This note concerns the Crinkler effector protein N-terminal domain-containing protein from Rhizophagus irregularis and an antibody Fv modelled against it, with residues numbered sequentially along each chain.

Target sequence: MLGCFVVGKDKVFIIETDRIKTISQLRNSIKVYKKNVFKTFDANQITLWKVDIPVMKKLKINTDTNIAQNFGAVKLKEDFDTIEEYFGTNPTAKHIHVIVYLLLPDTTVSKSK

Starting antibody sequence: VH: EVQLLESGGGLVQPGGSLRLTCATSGFTSYPSVLSWVRQAPGKGLEWVSSYSESNEKTYYADSVKGRFTISRDNSKSTLSLHMNSLRAEDSALYFCAKGSNLVILGGAFRSWGQGTLVTVSS VL: DIQMTQSPSTLSASVGDRVTITCRASQSVSSYLAWYQQKPGKAPKLLIYTASNLQSGVPSRFSGSGSGTEFTLTISSLQPDDFATYYCQHGYSTPYTFGQGTKVEIK

The predicted pose of the binder on its target:
Amino acid sequence: MLGCFVVGKDKVFIIETDRIKTISQLRNSIKVYKKNVFKTFDANQITLWKVDIPVMKKLKINTDTNIAQNFGAVKLKEDFDTIEEYFGTNPTAKHIHVIVYLLLPDTTVSKSK
Amino acid sequence: EVQLLESGGGLVQPGGSLRLTCATSGFTSYPSVLSWVRQAPGKGLEWVSSYSESNEKTYYADSVKGRFTISRDNSKSTLSLHMNSLRAEDSALYFCAKGSNLVILGGAFRSWGQGTLVTVSS
Amino acid sequence: DIQMTQSPSTLSASVGDRVTITCRASQSVSSYLAWYQQKPGKAPKLLIYTASNLQSGVPSRFSGSGSGTEFTLTISSLQPDDFATYYCQHGYSTPYTFGQGTKVEIK
């Protein structure tokens, strides 16, 4: 199980990892779980960072926070990397393991004009 | 802490050229949208140009297209605005501003420099 | 291009007054609307992002509301530090545009 937190939101949520293996699959699982937030976004707009932070510290994570400097966060760059490679088999209970940033599209913005 | 420091403003004749530079530091873990926003004396704010770090694309206001070029040099942590064919209406205080592609921020410019003054006059 | 129109252009008020500034977009900007405060000789300061979210360090007397084409900035009880010019700005798409500004002056 991985604790996930979307920057700008207020709730930690859990992704079950027993049926997924890769970072690409993790990203898709997050999108599906949070479909009300992500319904108009592609999976490639979801940027993931590895952390290991007690859930009690979630209020210290906002859009002003440098998570790499403050919490040693590592960006999950490679889609084919495994979840086990980053988080092992027994992630710490009641921790945030994944920080999620939601970005606008790289190449196209749907313009109403 | 985000810090933005503009330089390169000055007095220039119509038709002249000028290069503005913004030194950047203290950025966060997500991609920035770096922008130039100008303000003519006694006037409001006008967006001029943006550079998006997420896709490396550049964007320009119609009033400056073909005359101004924005560029980012990551190795020197600088944002530049090359201004050619300057006109009297380009006279303004030019701010460097930082936003991001984060949806939650809605395209807001959260950090601003103090500006560099460009005066286009004969 | 999306035009941003603020009203009023100038507003005279006293300390303690409730101040309301409106911003209208020529077409929907969803909730991608920011409010800034600017004092003479200073850079703009972000107050509100995404229509209603208070920027860190901004006093709670500031609030924003609206979506689509109609947006409001409210100062619940005007303080001496709040006499300034206020701008709205959409972040929906390029070109990003600002409202013309609202100057809040002492009555």
């Amino acid at each position: 199980m991985l604790g996930c937190f979307v920057v700008g939101k207020d709730k930690v949520f859990i992704i079950e990892t027993d049926r997924i293996k890769t970072i690409s699959q993790l990203r898709n699982s997050i999108k599906v779980y949070k479909k009300n937030v992500f319904k108009t976004f592609d999976a490639n707009q979801i940027t993931l960072w590895k952390v290991d932070i007690p859930v009690m510290k979630k209020l210290k994570i906002n859009t002003d926070t440098n998570i790499a400097q403050n919490f040693g966060a590592v960006k999950l760059k490679e889609d084919f990397d495994t979840i086990e490679e980053y988080f092992g088999t027994n992630p710490t209970a009641k921790h945030i393991h994944v920080i999620v940033y939601l970005l606008l599209p790289d190449t196209t913005v749907s313009k109403s004009k | 802490e985000v810090q933005l420091l503009e330089s390169g403003g000055g007095l220039v004749q119509p038709g002249g050229s000028l290069r503005l530079t913004c030194a950047t530091s203290g950025f966060t873990s997500y991609p920035s949208v770096l922008s130039w926003v100008r303000q003519a004396p006694g006037k409001g704010l006008e967006w001029v140009s943006s550079y998006s770090e997420s896709n490396e694309k550049t964007y320009y206001a119609d009033s400056v297209k073909g005359r101004f070029t924005i560029s980012r040099d990551n190795s020197k942590s600088t944002l530049s605005l090359h201004m050619n064919s300057l006109r009297a209406e380009d006279s303004a205080l030019y701010f460097c501003a930082k936003g991001s592609n984060l949806v939650i921020l809605g395209g807001a410019f959260r950090s601003w420099g103090q500006g560099t003054l460009v005066t286009v006059s004969s | 291009d999306i035009q941003m129109t603020q009203s009023p252009s100038t507003l005279s008020a006293s300390v303690g007054d409730r101040v309301t500034i409106t911003c209208r977009a020529s077409q929907s900007v969803s909730s991608y609307l920011a409010w800034y405060q600017q004092k003479p000789g200073k850079a703009p300061k972000l107050l509100i992002y995404t229509a209603s979210n208070l920027q860190s360090g901004v006093p709670s007397r500031f609030s924003g509301s609206g979506s689509g084409t109609e947006f409001t900035l409210t100062i619940s009880s005007l303080q001496p530090d709040d006499f300034a010019t206020y701008y709205c700005q959409h972040g929906y798409s390029t070109p990003y545009t600002f409202g013309q500004g609202t100057k809040v002056e002492i009555k």

Every structure and every ranking described here was computed by a model; none was measured, and whether any of these antibodies really binds is unknown.

The first mutant carried glycine in place of light Thr94, in CDR-L3. It was predicted to bind better than the starting antibody and became the template. Thr94 had made no lasting contact with the target, whereas Gly94 lightly touched target Thr108, Val109 and Ser110. Nearby, heavy Tyr59 now lay against target Val109 and Ser110, while heavy Arg110 no longer rested on target Thr63. Glycine has no side chain, and the lost bulk may have let the surfaces settle closer here.

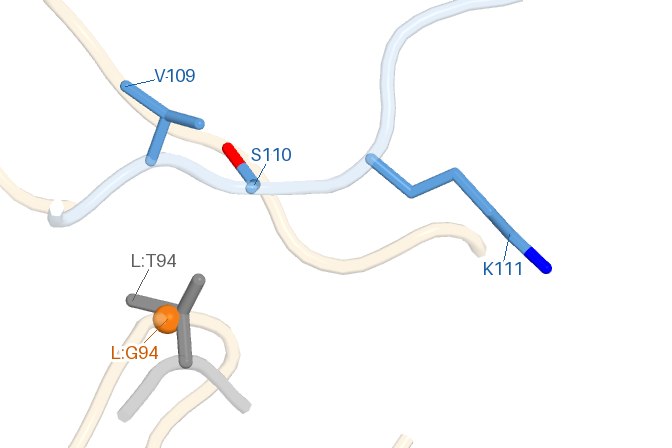
Close-up of glycine in place of light Thr94, with the old side chain in gray, the new residue in orange and target Val109, Ser110 and Lys111 in blue. Each close-up shows one of several predicted models, with close polar atoms joined by dashes; only those that persist from model to model count as bonds in the text.

The second mutant combined glutamate in place of heavy Arg110, in CDR-H3, with phenylalanine in place of light Tyr96, in CDR-L3. The modelled interaction became far weaker, and the template was kept. Arg110 had formed a salt bridge with target Asp64 and a hydrogen bond to target Thr63; Tyr96 had only grazed target Thr108. Neither replacement was placed with confidence. Glutamate would bring a negative charge towards the negative Asp64, a likely source of repulsion, although the pair of substitutions was not separated.

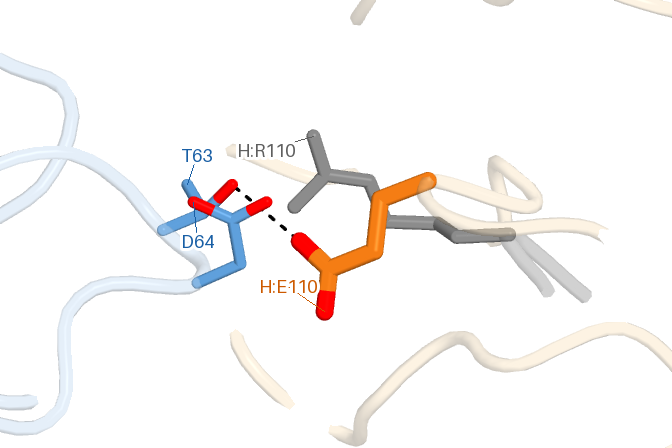
Close-up of glutamate in place of heavy Arg110, with target Thr63 and Asp64.

In the next mutant, valine stood in place of heavy Ile104, in CDR-H3. It scored level with the template, which was left unchanged. Ile104 had made slight contact with target Val7, Gly8 and Thr63, and Val104 instead sat against Gly8. Both side chains are hydrophobic and similar in size, which may be why the exchange mattered so little.

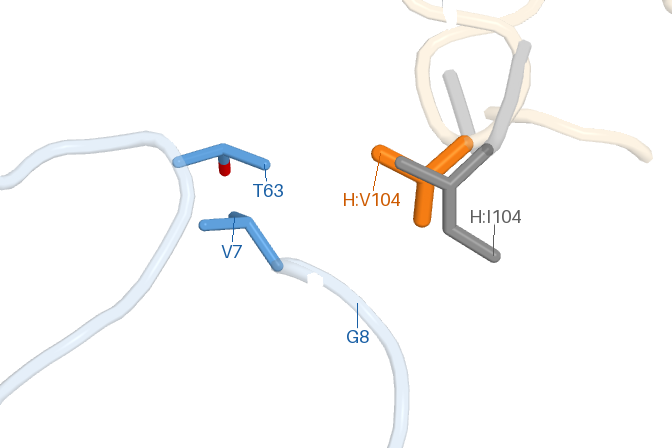
Close-up of valine in place of heavy Ile104, with target Val7, Gly8 and Thr63.

Two heavy-chain substitutions followed together: glutamine in place of Thr28, in CDR-H1, and valine in place of Leu102, in CDR-H3. This mutant scored below the template and was not carried forward. Leu102 had covered both target Thr63 and Tyr101, but the shorter Val102 kept only Tyr101. Gln28 added faint contacts with target Asp64 and Thr65 to those already made with Thr63 and Asn66. Heavy Arg110 regained its packing on Thr63, while heavy Tyr59 left Ser110. The reduced hydrophobic cover at position 102 may have contributed, but the share of each substitution is unknown.

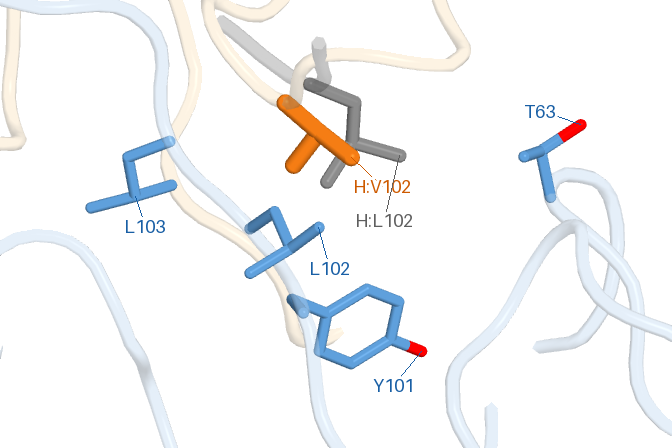
Close-up of valine in place of heavy Leu102, with target Thr63, Tyr101, Leu102 and Leu103.

Another double mutant had leucine in place of heavy Asn101, in CDR-H3, and serine in place of light Tyr92, in CDR-L3. It was predicted to bind better, so both substitutions entered the template. The backbone-to-backbone hydrogen bond between heavy residue 101 and target Leu104 survived, though the packing of Asn101 on target Leu103 was not reproduced by Leu101 in this model. Light residue 92 lightly touched target Thr108 before and after. These contacts do not explain the gain, nor do they show which substitution produced it.

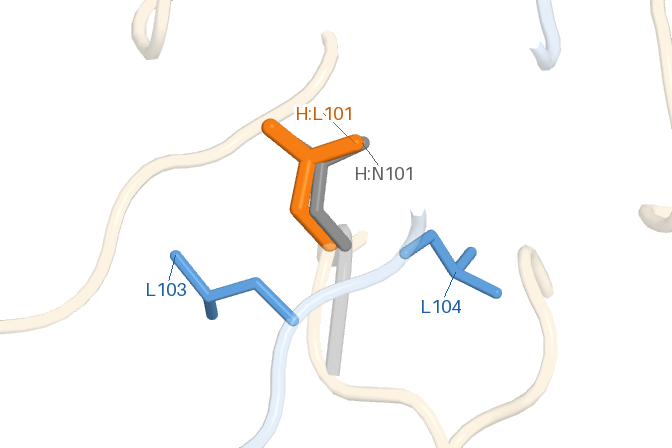
Close-up of leucine in place of heavy Asn101, with target Leu103 and Leu104.

The CDR-H2 loop was then changed at two neighbouring positions, with phenylalanine in place of heavy Ser54 and isoleucine in place of heavy Asn55. The mutant scored far below the template, which stood. Ser54 had hydrogen-bonded to target Asp106; Phe54 gave up that bond and lay on target Leu103. Residue 55 stayed against Asp106 in either form. Heavy Tyr59 picked up a hydrogen bond to Asp106 but lost Ser110. Two hydrophobic side chains in place of polar ones probably suited the charged Asp106 poorly, though the pair was tested only together.

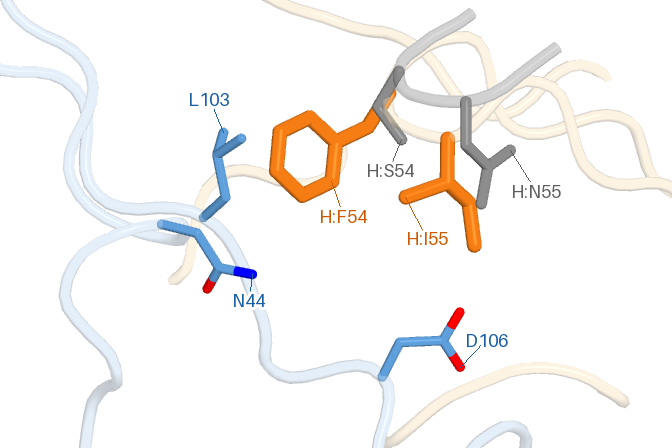
Close-up of phenylalanine in place of heavy Ser54 and isoleucine in place of heavy Asn55, with target Asn44, Leu103 and Asp106.

Light position 94 was revisited with serine in place of Gly94. The predicted binding was about the same, and glycine stayed in the template. Gly94 had lightly met target Thr108, Val109 and Lys111; Ser94 kept the first two and lost the third. A side chain as small as serine's was apparently easy to accommodate.

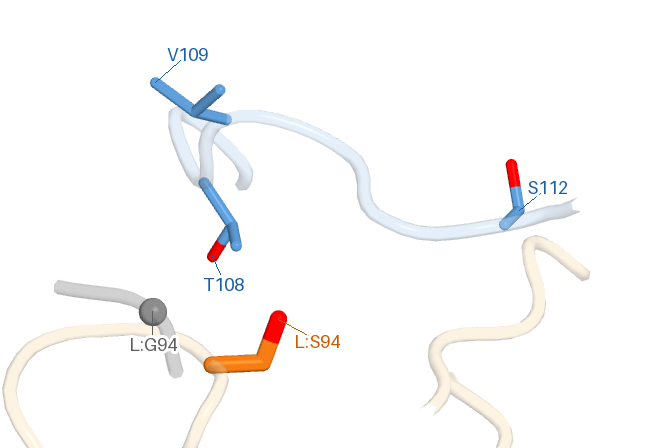
Close-up of serine in place of light Gly94, with target Thr108, Val109 and Ser112.

The following mutant had glutamine in place of heavy Arg110. It was predicted to bind worse than the template, which was retained. Gln110 hydrogen-bonded to both target Thr63 and Asp64, but being neutral it could not keep the salt bridge with Asp64. New packing by heavy Leu101 on target Asp106 and by heavy Leu102 on target Leu103 did not make up the difference. The lost charge pairing is the simplest explanation.

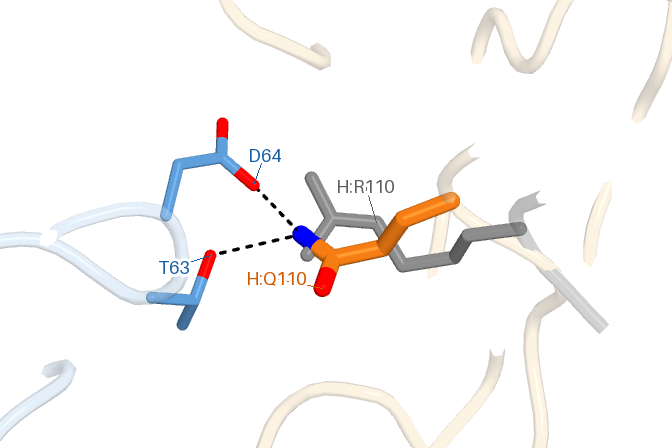
Close-up of glutamine in place of heavy Arg110, with target Thr63 and Asp64.

In CDR-H1, arginine was put in place of heavy Tyr30. The modelled interaction weakened greatly, and the template did not change. The Tyr30 side chain had hydrogen-bonded to the backbone of target Thr63 while lying against Thr63 and Tyr101. Arg30 had no reliable placement. Exchanging an aromatic ring for a flexible, charged chain probably cost the packing on Tyr101.

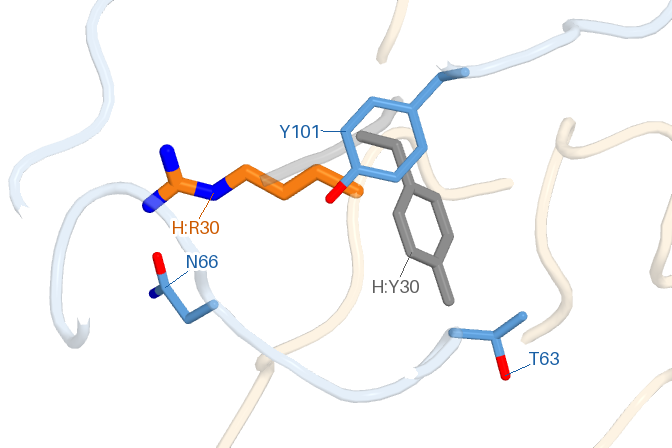
Close-up of arginine in place of heavy Tyr30, with target Thr63, Asn66 and Tyr101.

Two glycines were replaced at once in the next mutant, with leucine in place of heavy Gly106, in CDR-H3, and glutamine in place of light Gly94. It was predicted to bind far worse, and both glycines were kept. Gly106 had only brushed target Leu104, and Gly94 had lightly touched Thr108, Val109 and Lys111. Neither new side chain could be placed confidently. Added bulk at one or both sites may have disturbed the fit, but the two effects cannot be told apart.

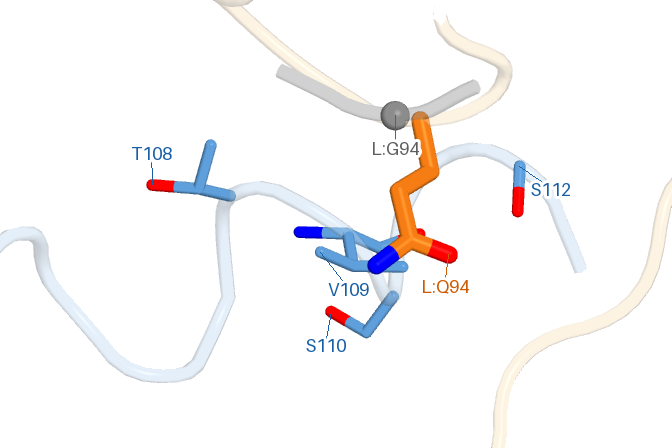
Close-up of glutamine in place of light Gly94, laid onto the earlier design's pose, with target Thr108, Val109, Ser110 and Ser112.

Proline in place of light Gly94 made up the next mutant. It ranked level with the template, and glycine remained. Pro94 lightly touched only target Thr107, in place of the three residues that Gly94 had reached, and heavy Tyr59 no longer lay on Ser110. Since these contacts were slight to begin with, their loss may have counted for little.

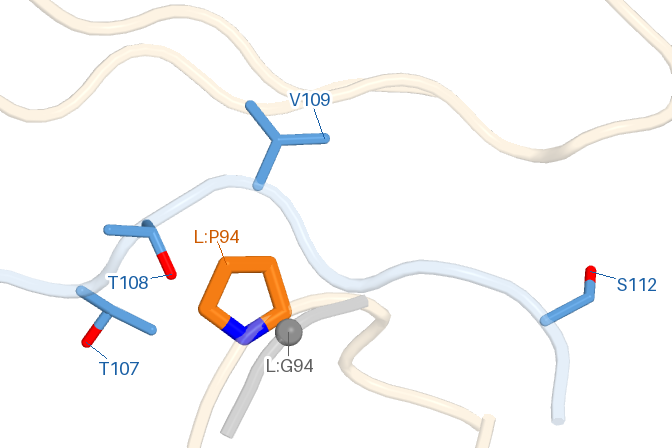
Close-up of proline in place of light Gly94, with target Thr107, Thr108, Val109 and Ser112.

Heavy position 110 was tested again, this time with proline in place of Arg110. The mutant scored below the template, and arginine was kept. Pro110 made only slight contact with target Asp64, so the salt bridge and the hydrogen bond to Thr63 were both gone. Heavy Leu102 gained packing on target Leu103. Proline's side chain carries no charge and cannot hydrogen-bond, which fits the weaker prediction.

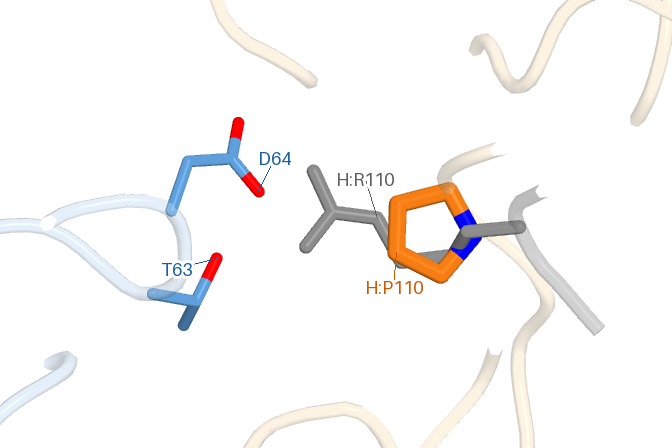
Close-up of proline in place of heavy Arg110, with target Thr63 and Asp64.

Next came threonine in place of heavy Ile104. Predicted binding was worse, and isoleucine stayed. Thr104 did lie against target Gly8, where Ile104 had only lightly touched Gly8 and Thr63. Elsewhere, heavy Asn55 lost its packing on target Asp106, and heavy Tyr59 moved from Ser110 to Thr108. Threonine is close to valine in size but more polar, so the drop may reflect a preference for a hydrophobic side chain.

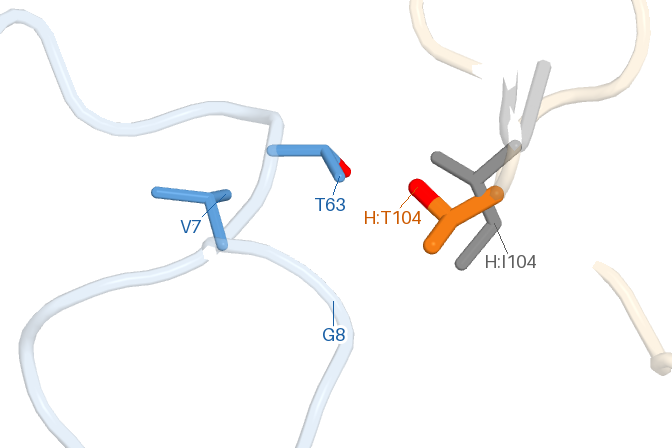
Close-up of threonine in place of heavy Ile104, with target Val7, Gly8 and Thr63.

A further CDR-H2 mutant had arginine in place of heavy Tyr59. It matched the template closely in predicted binding, and tyrosine was retained. Tyr59 had rested on target Val109 and Ser110; Arg59 still covered Val109 but not Ser110. The surviving contact may be the more useful one, since the long arginine chain was tolerated.

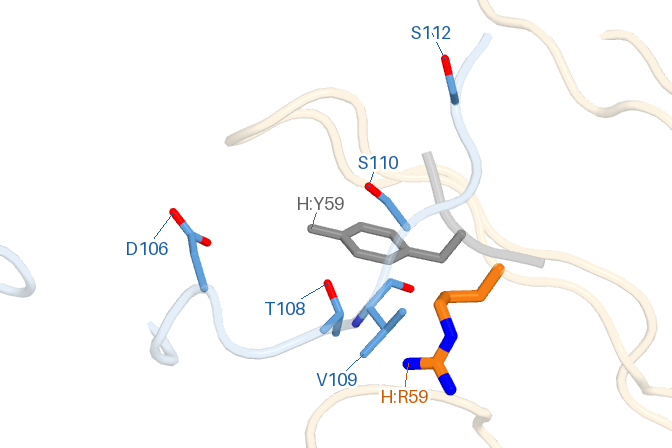
Close-up of arginine in place of heavy Tyr59, with target Asp106, Thr108, Val109, Ser110 and Ser112.

Phenylalanine in place of heavy Tyr30 was then paired with lysine in place of heavy Ile104. Together they were predicted to bind worse, and neither was adopted. Phe30 lay against target Val7, Thr63, Ile67 and Tyr101, but without a hydroxyl it lost the hydrogen bond to the Thr63 backbone. Lys104 packed on Gly8 and Thr63. Heavy Pro31 gained contact with Tyr101, while heavy Arg110 lost its hydrogen bond to Thr63. The missing hydroxyl and the added charge are both plausible causes, and the mutant does not distinguish them.

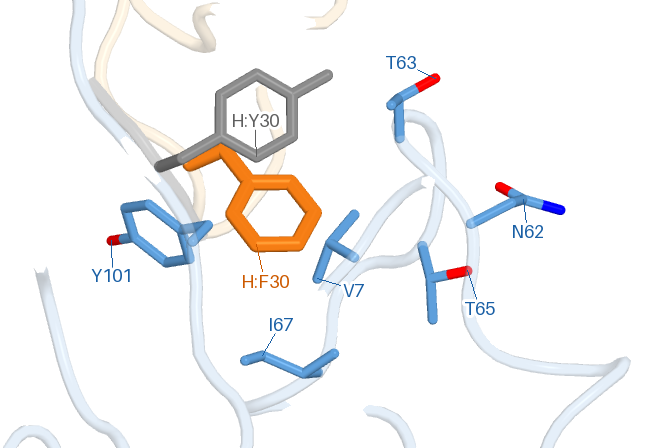
Close-up of phenylalanine in place of heavy Tyr30, with target Val7, Asn62, Thr63, Thr65, Ile67 and Tyr101.

Threonine in place of heavy Pro31, in CDR-H1, was tested alone. This mutant scored above the template and replaced it. Pro31 had rested on target Leu103; Thr31 covered both Leu103 and Tyr101. Heavy Tyr30 now also reached target Thr47 and Trp49, and heavy Lys98 formed a salt bridge with Asp64. In exchange, heavy Thr28 left Asp64, and heavy Ser29 lost its packing on Trp49 and its hydrogen bond to Asn66. The broader aromatic packing and the new charge pair may together have outweighed those losses.

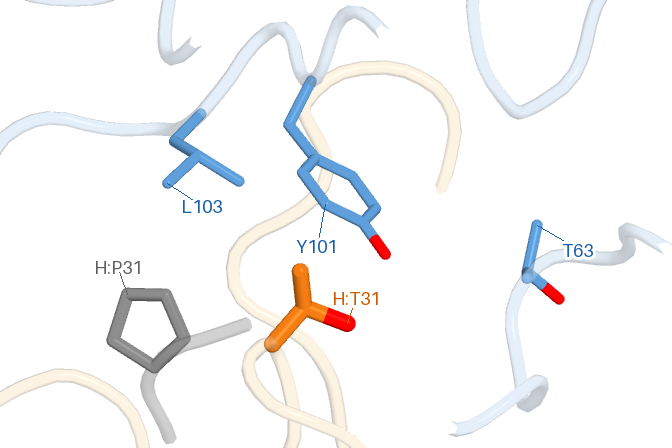
Close-up of threonine in place of heavy Pro31, with target Thr63, Tyr101 and Leu103.

The last mutant joined isoleucine in place of heavy Leu105, in CDR-H3, to isoleucine in place of light Pro95, in CDR-L3. Its score was about equal to the template's, so neither substitution was carried forward. Residue 105 packed on target Thr63 in both forms, and residue 95 had no lasting contact in either. Light Ser93 gained a hydrogen bond to the backbone of target Pro105 and packing on Asp106, while light Gly94 lost a backbone-to-backbone hydrogen bond with Thr108. Leucine and isoleucine are equally hydrophobic in character, in keeping with the small effect.

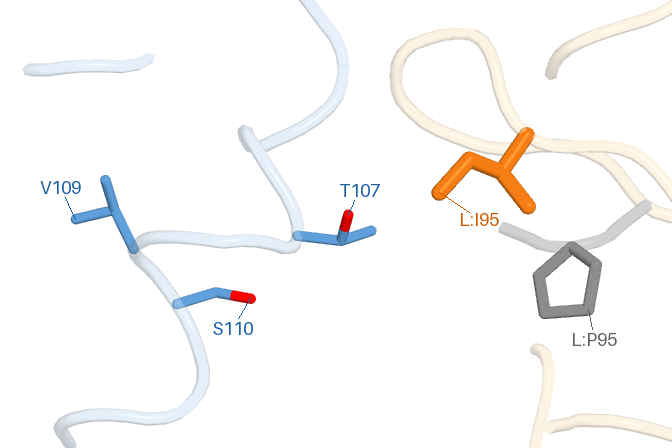
Close-up of isoleucine in place of light Pro95, with target Thr107, Val109 and Ser110.

The best design overall was therefore the one with threonine at heavy 31, leucine at heavy 101, serine at light 92 and glycine at light 94. It was predicted to bind far better than the starting antibody.

Final antibody sequence: VH: EVQLLESGGGLVQPGGSLRLTCATSGFTSYTSVLSWVRQAPGKGLEWVSSYSESNEKTYYADSVKGRFTISRDNSKSTLSLHMNSLRAEDSALYFCAKGSLLVILGGAFRSWGQGTLVTVSS VL: DIQMTQSPSTLSASVGDRVTITCRASQSVSSYLAWYQQKPGKAPKLLIYTASNLQSGVPSRFSGSGSGTEFTLTISSLQPDDFATYYCQHGSSGPYTFGQGTKVEIK

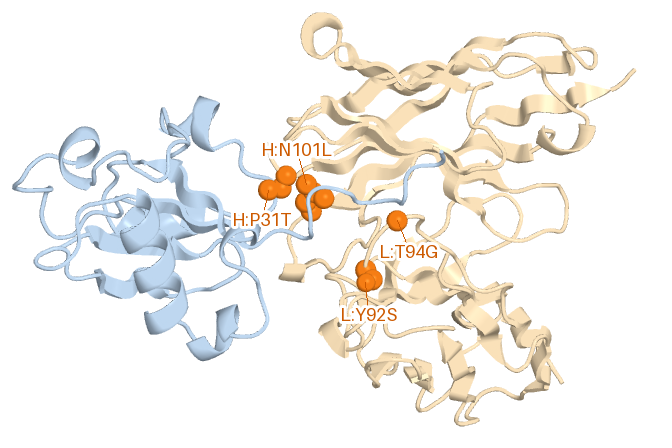
The whole final complex, with the target in pale blue, the antibody in pale orange and the side chains that differ from the start shown as orange spheres.

For this target, the predictions favor a positive charge facing Asp64. Arginine at heavy 110 supplied it, and neutral glutamine and proline each ranked worse; glutamate ranked far worse, though alongside a light-chain change. Heavy Lys98 offered a second positive partner in the final model. Around Thr63 and Tyr101, the predictions favor an aromatic residue at heavy 30. Arginine there was strongly disfavored, while the value of tyrosine's hydroxyl remains unsettled because phenylalanine was tested only with a second change. Threonine at heavy 31 was preferred to proline.

The CDR-H3 loop seems to want hydrophobic side chains against Gly8, Thr63 and the Tyr101 to Leu104 stretch. At heavy 104, isoleucine and valine were equivalent and threonine was worse. Leucine at heavy 102 is probably worth keeping, and leucine at heavy 101 may help, but both inferences rest on paired substitutions. Beside Asp106, the polar residues at heavy 54 and 55 appear safer than a hydrophobic pair. At light 94, glycine was preferred to the original threonine, yet serine and proline later matched it, so no strict need for glycine was shown. Heavy 59 accepted either tyrosine or arginine over Val109. The changes to avoid first are those that remove the positive charge facing Asp64 or the aromatic ring at heavy 30; bulk in place of the glycines at heavy 106 and light 94 also looks risky, though those two were enlarged only together.